Researcher: The target is a DUF1330 domain-containing protein from Cyanobacteriota.

Target sequence: MDAQYSLSVCAIEARPWVIVLIQPNAQRSDLVRFRNRQDAQDHLRALQRFMPKTQFELVFDPPAQLSLD

Starting nanobody sequence: QVQLQESGGGLVQPGGSLRLSCAASGFTSRYSIMSWVRQAPGEGREWVSGILEVFGIIDYADSVKGRFTIARDNVKNTLYLLMDSLKSDDTAVYYCAKLDFFGSSSDPSRNTSWGQGTQVTVSS

Here is the predicted structure of the unmutated complex.
């Protein structure tokens, strides 16, 4: 019961949409996470406007219990 | 709400230098981007330089690279643009902008702040 409730709360609080920064040496850094894909996409466009030469990508990276792996 | 105030613009001869300042007031966070954007008369806004504060990542438009330097003073909450080797093409109103990632809104337009601008004129 407690373990299932804890997993349910984790799924509710999950923020699987991640904007990542990609540097020229292919190093990646997580910048910010969102629960909602549209919110992530809106922020991605704003980031690209304010840092247009910086490579940002939106990736889906859910918690382990939500992963298809 | 973050408020931004630019200063330091003026009239300068070609080859001259200026330092622009952008003072931020209100709640601020390093989970943000601060940028300089300029607008020449009758033209659209042109991105000049930006800093992704939490990672210290800085980039410049090709037209200003090697001549302009962006810098951040976290104690004063002030962003600078050091402009050297100024050309007539640099004449514009320079705006400071800040985008906060963590804000209370998921709408990035509510997490974006702009200053009123400061005029830079490069003329003989």
């Amino acid at each position: 019961m407690d373990a299932q409730y804890s997993l349910s709360v984790c799924a509710i609080e999950a923020r699987p949409w991640v904007i990542v920064l990609i540097q020229p040496n292919a190093q990646r850094s997580d910048l910010v996470r969102f629960r909602n894909r549209q919110d992530a996409q809106d922020h991605l466009r704003a980031l690209q406007r304010f840092m247009p030469k910086t490579q940002f990508e939106l990736v889906f990276d859910p918690p382990a219990q939500l992963s298809l792996d | 709400q973050v408020q931004l105030q630019e200063s330091g613009g003026g009239l300068v001869q070609p080859g001259g230098s200026l330092r622009l300042s952008c003072a931020a007031s209100g709640f601020t966070s390093r989970y943000s981007i601060m940028s300089w954007v300029r607008q020449a008369p009758g033209e659209g806004r042109e991105w000049v330089s930006g800093i992704l504060e939490v990672f210290g990542i800085i980039d410049y438009a090709d037209s200003v690279k090697g001549r302009f330097t962006i810098a951040r003073d976290n104690v004063k909450n002030t962003l600078y643009l050091l402009m050297d080797s100024l050309k007539s093409d640099d004449t514009a109103v320079y705006y400071c902008a800040k985008l906060d990632f963590f804000g209370s809104s998921s709408d990035p337009s509510r997490n974006t702040s702009w200053g009123q601008g400061t005029q830079v004129t490069v003329s003989s």

Modeller: All structures and binding effects here are computed, and would need experiments to confirm them.

Researcher: Numbering sequentially along each chain, the first step is P108H in the binder's CDR3. What happens without this proline, which rests against target D42, H43 and A46?

Modeller: Predicted affinity is about the same, and the starting design stays. The histidine finds no lasting contact, which suggests that the proline's packing on this helix contributes little.

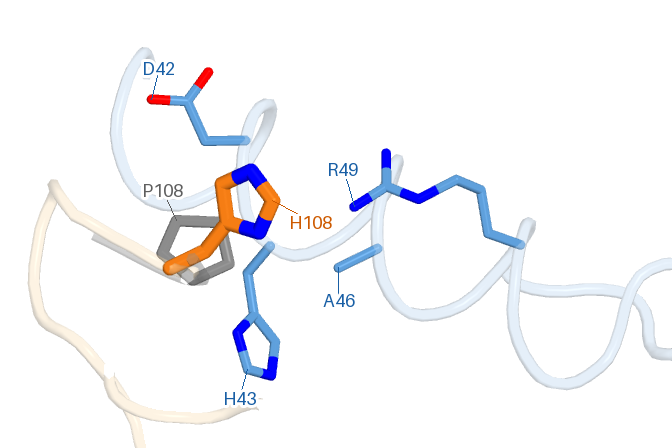
P108H near target D42, H43, A46 and R49, with the old side chain gray, the new one orange and target residues blue. Dashes in these pictures mark polar contacts in a single prediction; only those that persist from model to model count as bonds in the text.

Researcher: What about I33W with S106N? Binder I33 touches target L47, F50 and M51, while binder S106 hydrogen-bonds to target D39.

Modeller: The pair is expected to reduce affinity greatly and is dropped. No reliable bound arrangement emerges. Tryptophan may be too large for position 33, but its effect cannot be separated from the asparagine's.

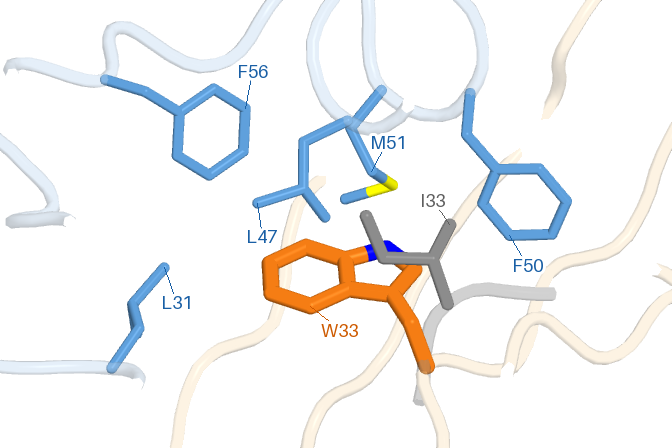
I33W beside target L31, L47, F50, M51 and F56.

Researcher: In CDR2, binder G50 grazes target F50 and M51, and binder L52 lies against target L21 and L31. How do G50M and L52W fare?

Modeller: This variant is predicted to bind far more weakly, so it is set aside. Its placement on the target is uncertain, though crowding is plausible because both substitutions add bulk.

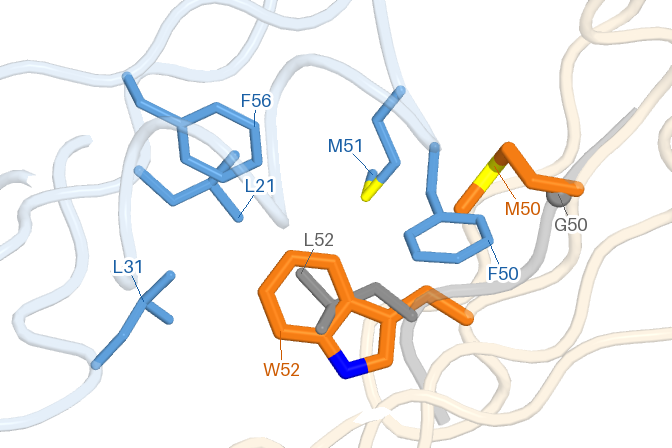
G50M and L52W with target L21, L31, F50, M51 and F56.

Researcher: And I33F with L99I? Both original residues touch target L47 and F50, with binder L99 also reaching target A46.

Modeller: Predicted affinity decreases, leaving the start as the best design so far. There is no dependable structure to explain why. Both positions stay hydrophobic, so shape may matter too.

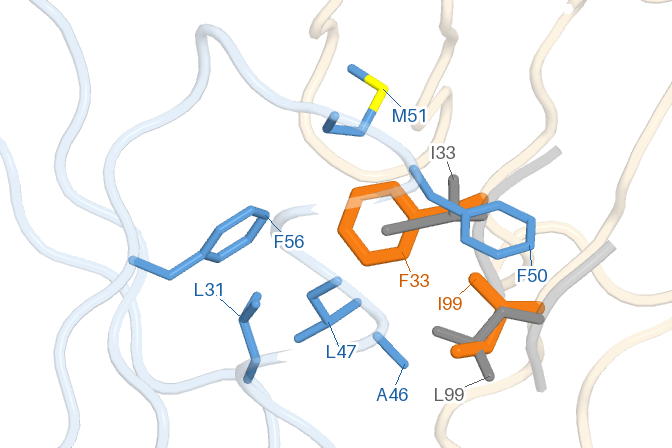
I33F and L99I among target L31, A46, L47, F50 and M51.

Researcher: A97R replaces a CDR3 alanine that contacts target F50. What is the effect?

Modeller: It is predicted to be harmless but no improvement, and is not kept. Arginine still touches target F50 and hydrogen-bonds to the backbone of target R49. Meanwhile binder S35 loses its hydrogen bond, so gains and losses may cancel.

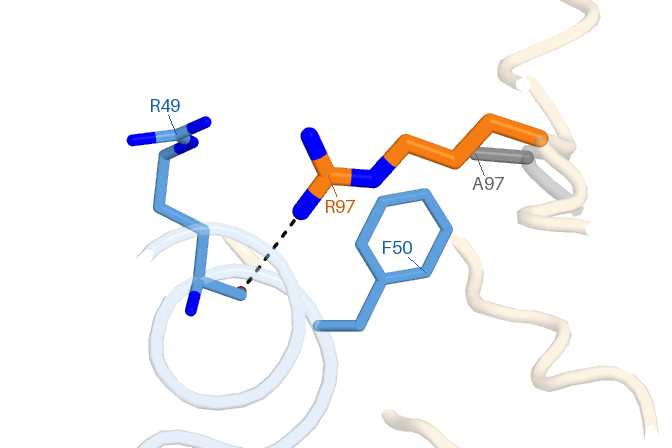
A97R next to target R49 and F50.

Researcher: That serine, in CDR1, bonds to the backbone of target F50. What does S35V do?

Modeller: Predicted affinity increases, making this the best design so far. Valine gives up the hydrogen bond and packs against target F50. Nonpolar contact with that aromatic residue apparently outweighs the lost bond in this setting.

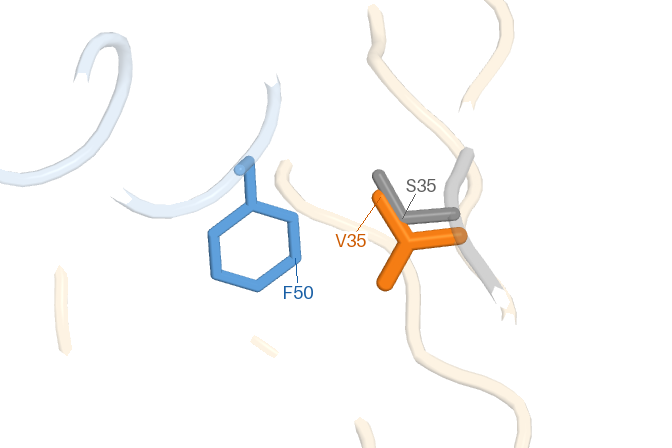
S35V beside target F50.

Researcher: With V35 carried forward, the next step is T112W, at a CDR3 threonine that also touches target F50.

Modeller: It is predicted to be very harmful, and threonine stays. Tryptophan contacts target F50, but binder I33 and A97 no longer do, and binder L99 loses target A46. The large ring probably disturbs its neighbours' packing.

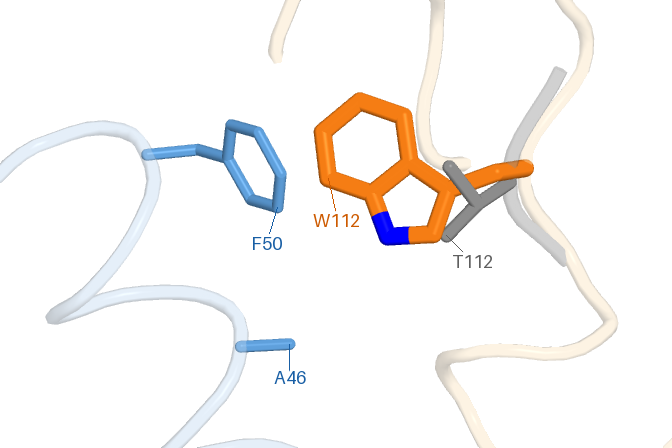
T112W with target A46 and F50.

Researcher: What if that threonine changes through T112A, together with N111Y? Binder N111 only brushes target H43.

Modeller: Expected affinity hardly moves, so neither is adopted. Alanine still touches target F50, tyrosine packs against target H43, and the backbone of binder F101 bonds to that histidine. These gains may be offset as binder I33 loses target L47 and binder L52 loses target L21.

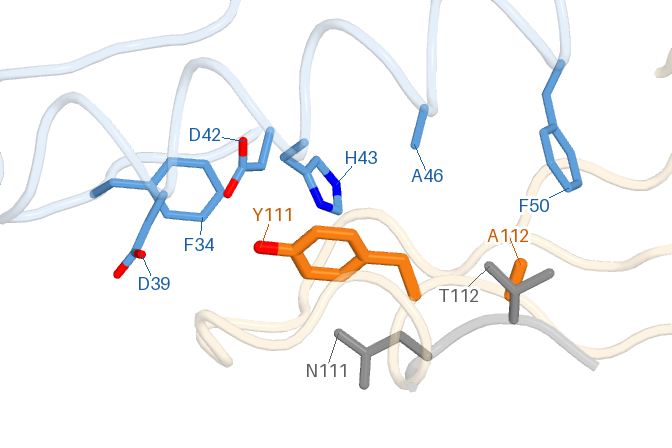
N111Y and T112A near target D39, D42, H43, A46 and F50.

Researcher: How about I57H with T112I? Binder I57, in CDR2, leans on target L21, and T112 is again the threonine against target F50.

Modeller: Together they are expected to enhance affinity, and both join V35 in the best design so far. Histidine touches and hydrogen-bonds to target T54, while isoleucine keeps the contact with target F50. A polar partner for the loop threonine and a greasier one for the phenylalanine both make sense, but neither is tested alone.

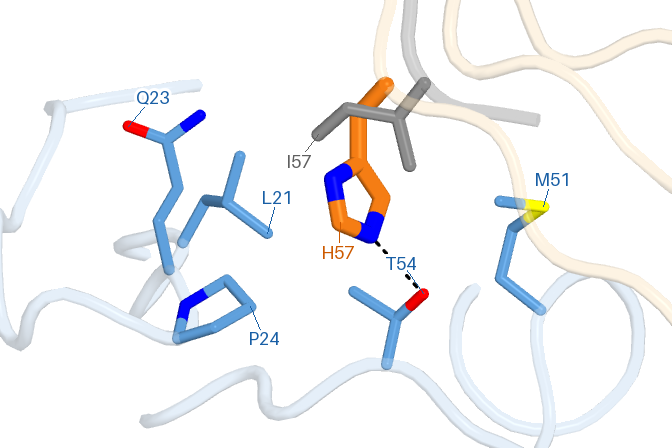
I57H among target L21, Q23, P24, M51 and T54.

Researcher: Then I112R replaces the new isoleucine beside target F50. How does it compare?

Modeller: The design is predicted to bind more weakly, so isoleucine remains. Arginine still reaches target F50 but brings a positive charge close to target R49, making repulsion a likely cause. Binder D59 also loses its packing against target K53.

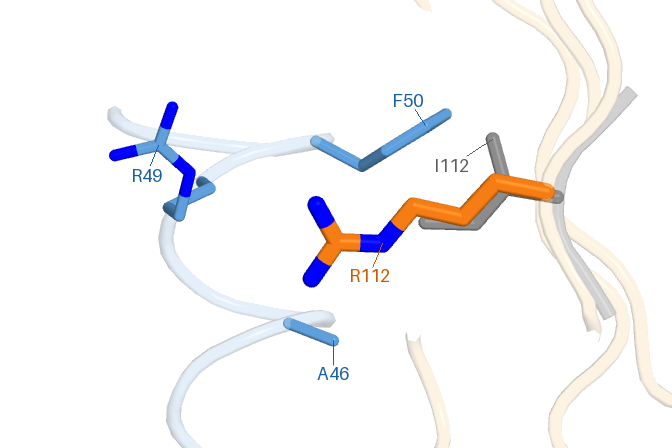
I112R near target A46, R49 and F50.

Researcher: What follows from H57M with L99I? Binder H57 bonds to target T54, and binder L99 spans target A46, L47 and F50.

Modeller: Predicted affinity decreases sharply, and both are discarded. Methionine only skims target M51 and T54, without the hydrogen bond, and isoleucine retains just target F50. Either loss could matter. L99I appears in an earlier weaker pair too, hinting that branching near the backbone fits poorly here.

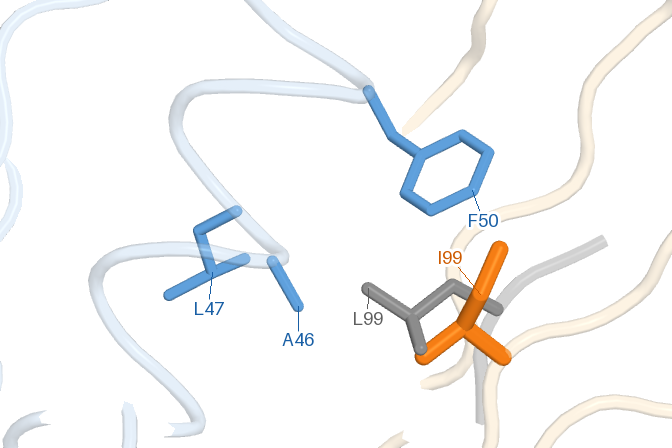
L99I facing target A46, L47 and F50.

Researcher: V35S with L99F returns the valine against target F50 to serine and changes that same leucine. What is the result?

Modeller: This combination is predicted to bind more tightly and becomes the best design so far. Serine regains its bond to the backbone of target F50, phenylalanine covers target A46, L47 and F50, and binder W114 gains contact with target F50. Since valine was favored earlier, the ring may be what helps, by filling the space along the helix, but this step does not isolate it.

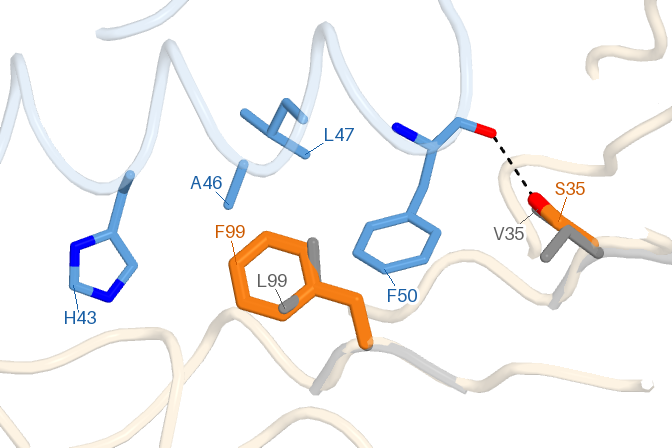
L99F and V35S with target H43, A46, L47 and F50.

Researcher: From there, what about L52Y and F99W? Binder L52 now touches target L21, L31 and F56, and binder F99 has the helix contacts just described.

Modeller: They are expected to reduce affinity substantially and are not retained. Tyrosine hydrogen-bonds to target H43 but loses target L21, and tryptophan loses target L47. The binder shifts, breaking the backbone bond from its Y60 to target K53. The larger rings may not fit the previous arrangement.

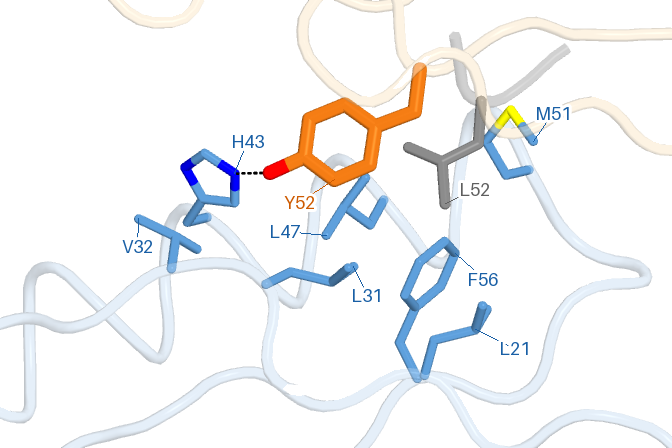
L52Y among target L21, L31, H43, L47 and F56.

Researcher: And S35R with L52I? These replace the serine bonded to target F50 and that leucine on the target's strands.

Modeller: A large decrease in predicted affinity rules the pair out. Arginine bonds to the backbone of target R49 and touches target F50, perhaps displacing binder W114, which loses that contact. Isoleucine keeps target L21 and F56 but misses L31, so either substitution could contribute.

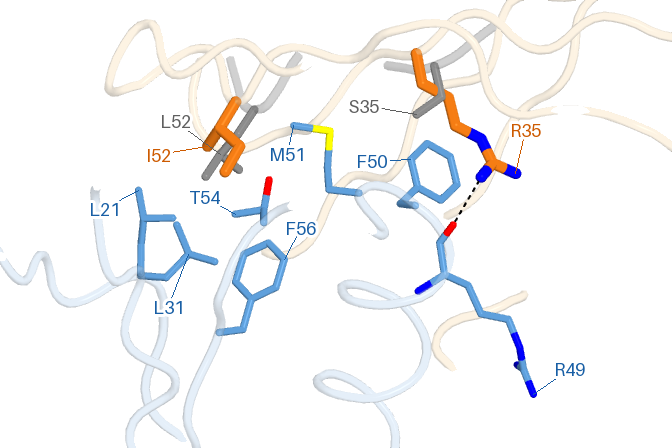
S35R and L52I near target L21, L31, R49, F50 and F56.

Researcher: How do I51L and D59I do in CDR2? Binder I51 scarcely reaches target M51, whereas binder D59 touches target K53 and hydrogen-bonds to target T54.

Modeller: They are predicted to be strongly harmful, and the best design so far stands. Leucine has no stable contact, and isoleucine meets target S29 instead of the loop. Binder W47 loses target K53, and binder L52 and F55 lose target L21. Removing a polar anchor may loosen this region, although I51L could share the blame.

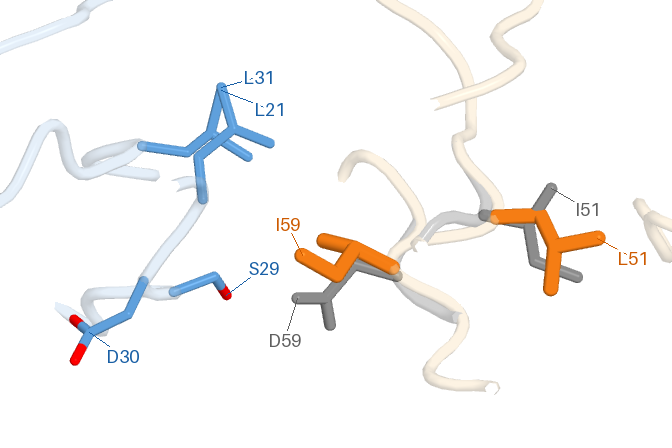
D59I and I51L near target L21, S29, D30 and L31, with the old binder overlaid on the new pose.

Researcher: What happens with F99L and F101I? Binder F99 covers target A46, L47 and F50, and binder F101 bridges target L31, V32 and L47.

Modeller: Binding is predicted to be much weaker, so both phenylalanines stay. Leucine keeps the same partners, while isoleucine loses target L47 and adds a backbone bond to target H43. Binder W114 also loses target F50. The smaller side chains probably fill this surface less completely.

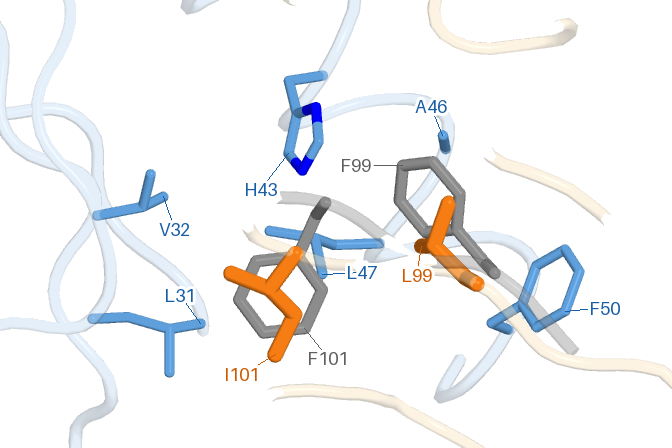
F99L and F101I with target L31, V32, H43, A46, L47 and F50.

Researcher: And F101I alone, replacing only the ring against target L31, V32 and L47?

Modeller: Predicted affinity decreases, though less than for the pair, and the substitution is rejected. Isoleucine touches the same target residues, so its partners do not explain the drop, though binder L52 loses target F56. A broad ring may simply pack better. The milder loss also supports phenylalanine over leucine at binder position 99.

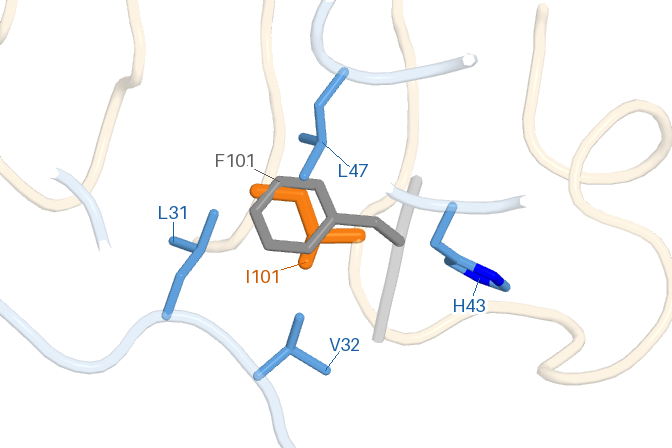
F101I beside target L31, V32, H43 and L47.

Researcher: Which design is best overall?

Modeller: The one carrying I57H, L99F and T112I, with serine restored at position 35. It is predicted to bind far more tightly than the start, with a confidently modelled interface.

Final sequence: QVQLQESGGGLVQPGGSLRLSCAASGFTSRYSIMSWVRQAPGEGREWVSGILEVFGHIDYADSVKGRFTIARDNVKNTLYLLMDSLKSDDTAVYYCAKFDFFGSSSDPSRNISWGQGTQVTVSS

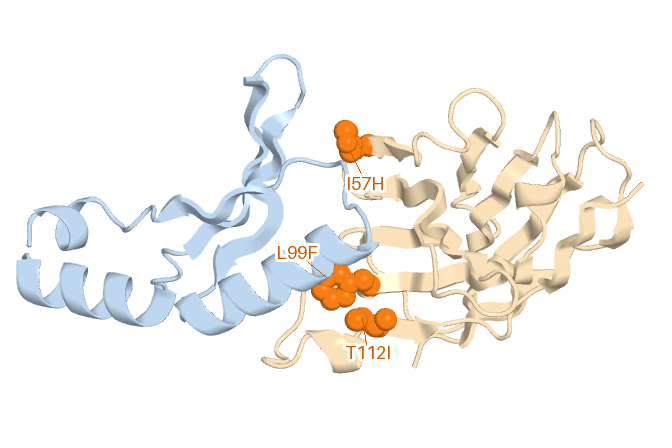
The whole final complex, with the target pale blue, the binder pale orange and side chains that differ from the start as orange spheres.

Researcher: What does this target want from a binder?

Modeller: The predictions favor closely fitted hydrophobic packing around target L47 and F50, from binder I33, F99, I112 and W114. On the target's strands, they favor binder L52 and aromatic F101, alongside F55. Binder position 35 suits a small residue, serine or valine, while 97 and 108 appear more tolerant.

At the target's K53 and T54 loop, they favor polar partners: hydrogen bonds from binder H57, D59 and the Y60 backbone, and a salt bridge from binder D62.

They disfavor tryptophan at binder position 112, positive charge there near target R49, and isoleucine at binder position 101. Extra bulk at binder positions 33, 35, 50 and 52, and isoleucine or tryptophan at 99, also look unfavorable, though that evidence comes only from paired substitutions.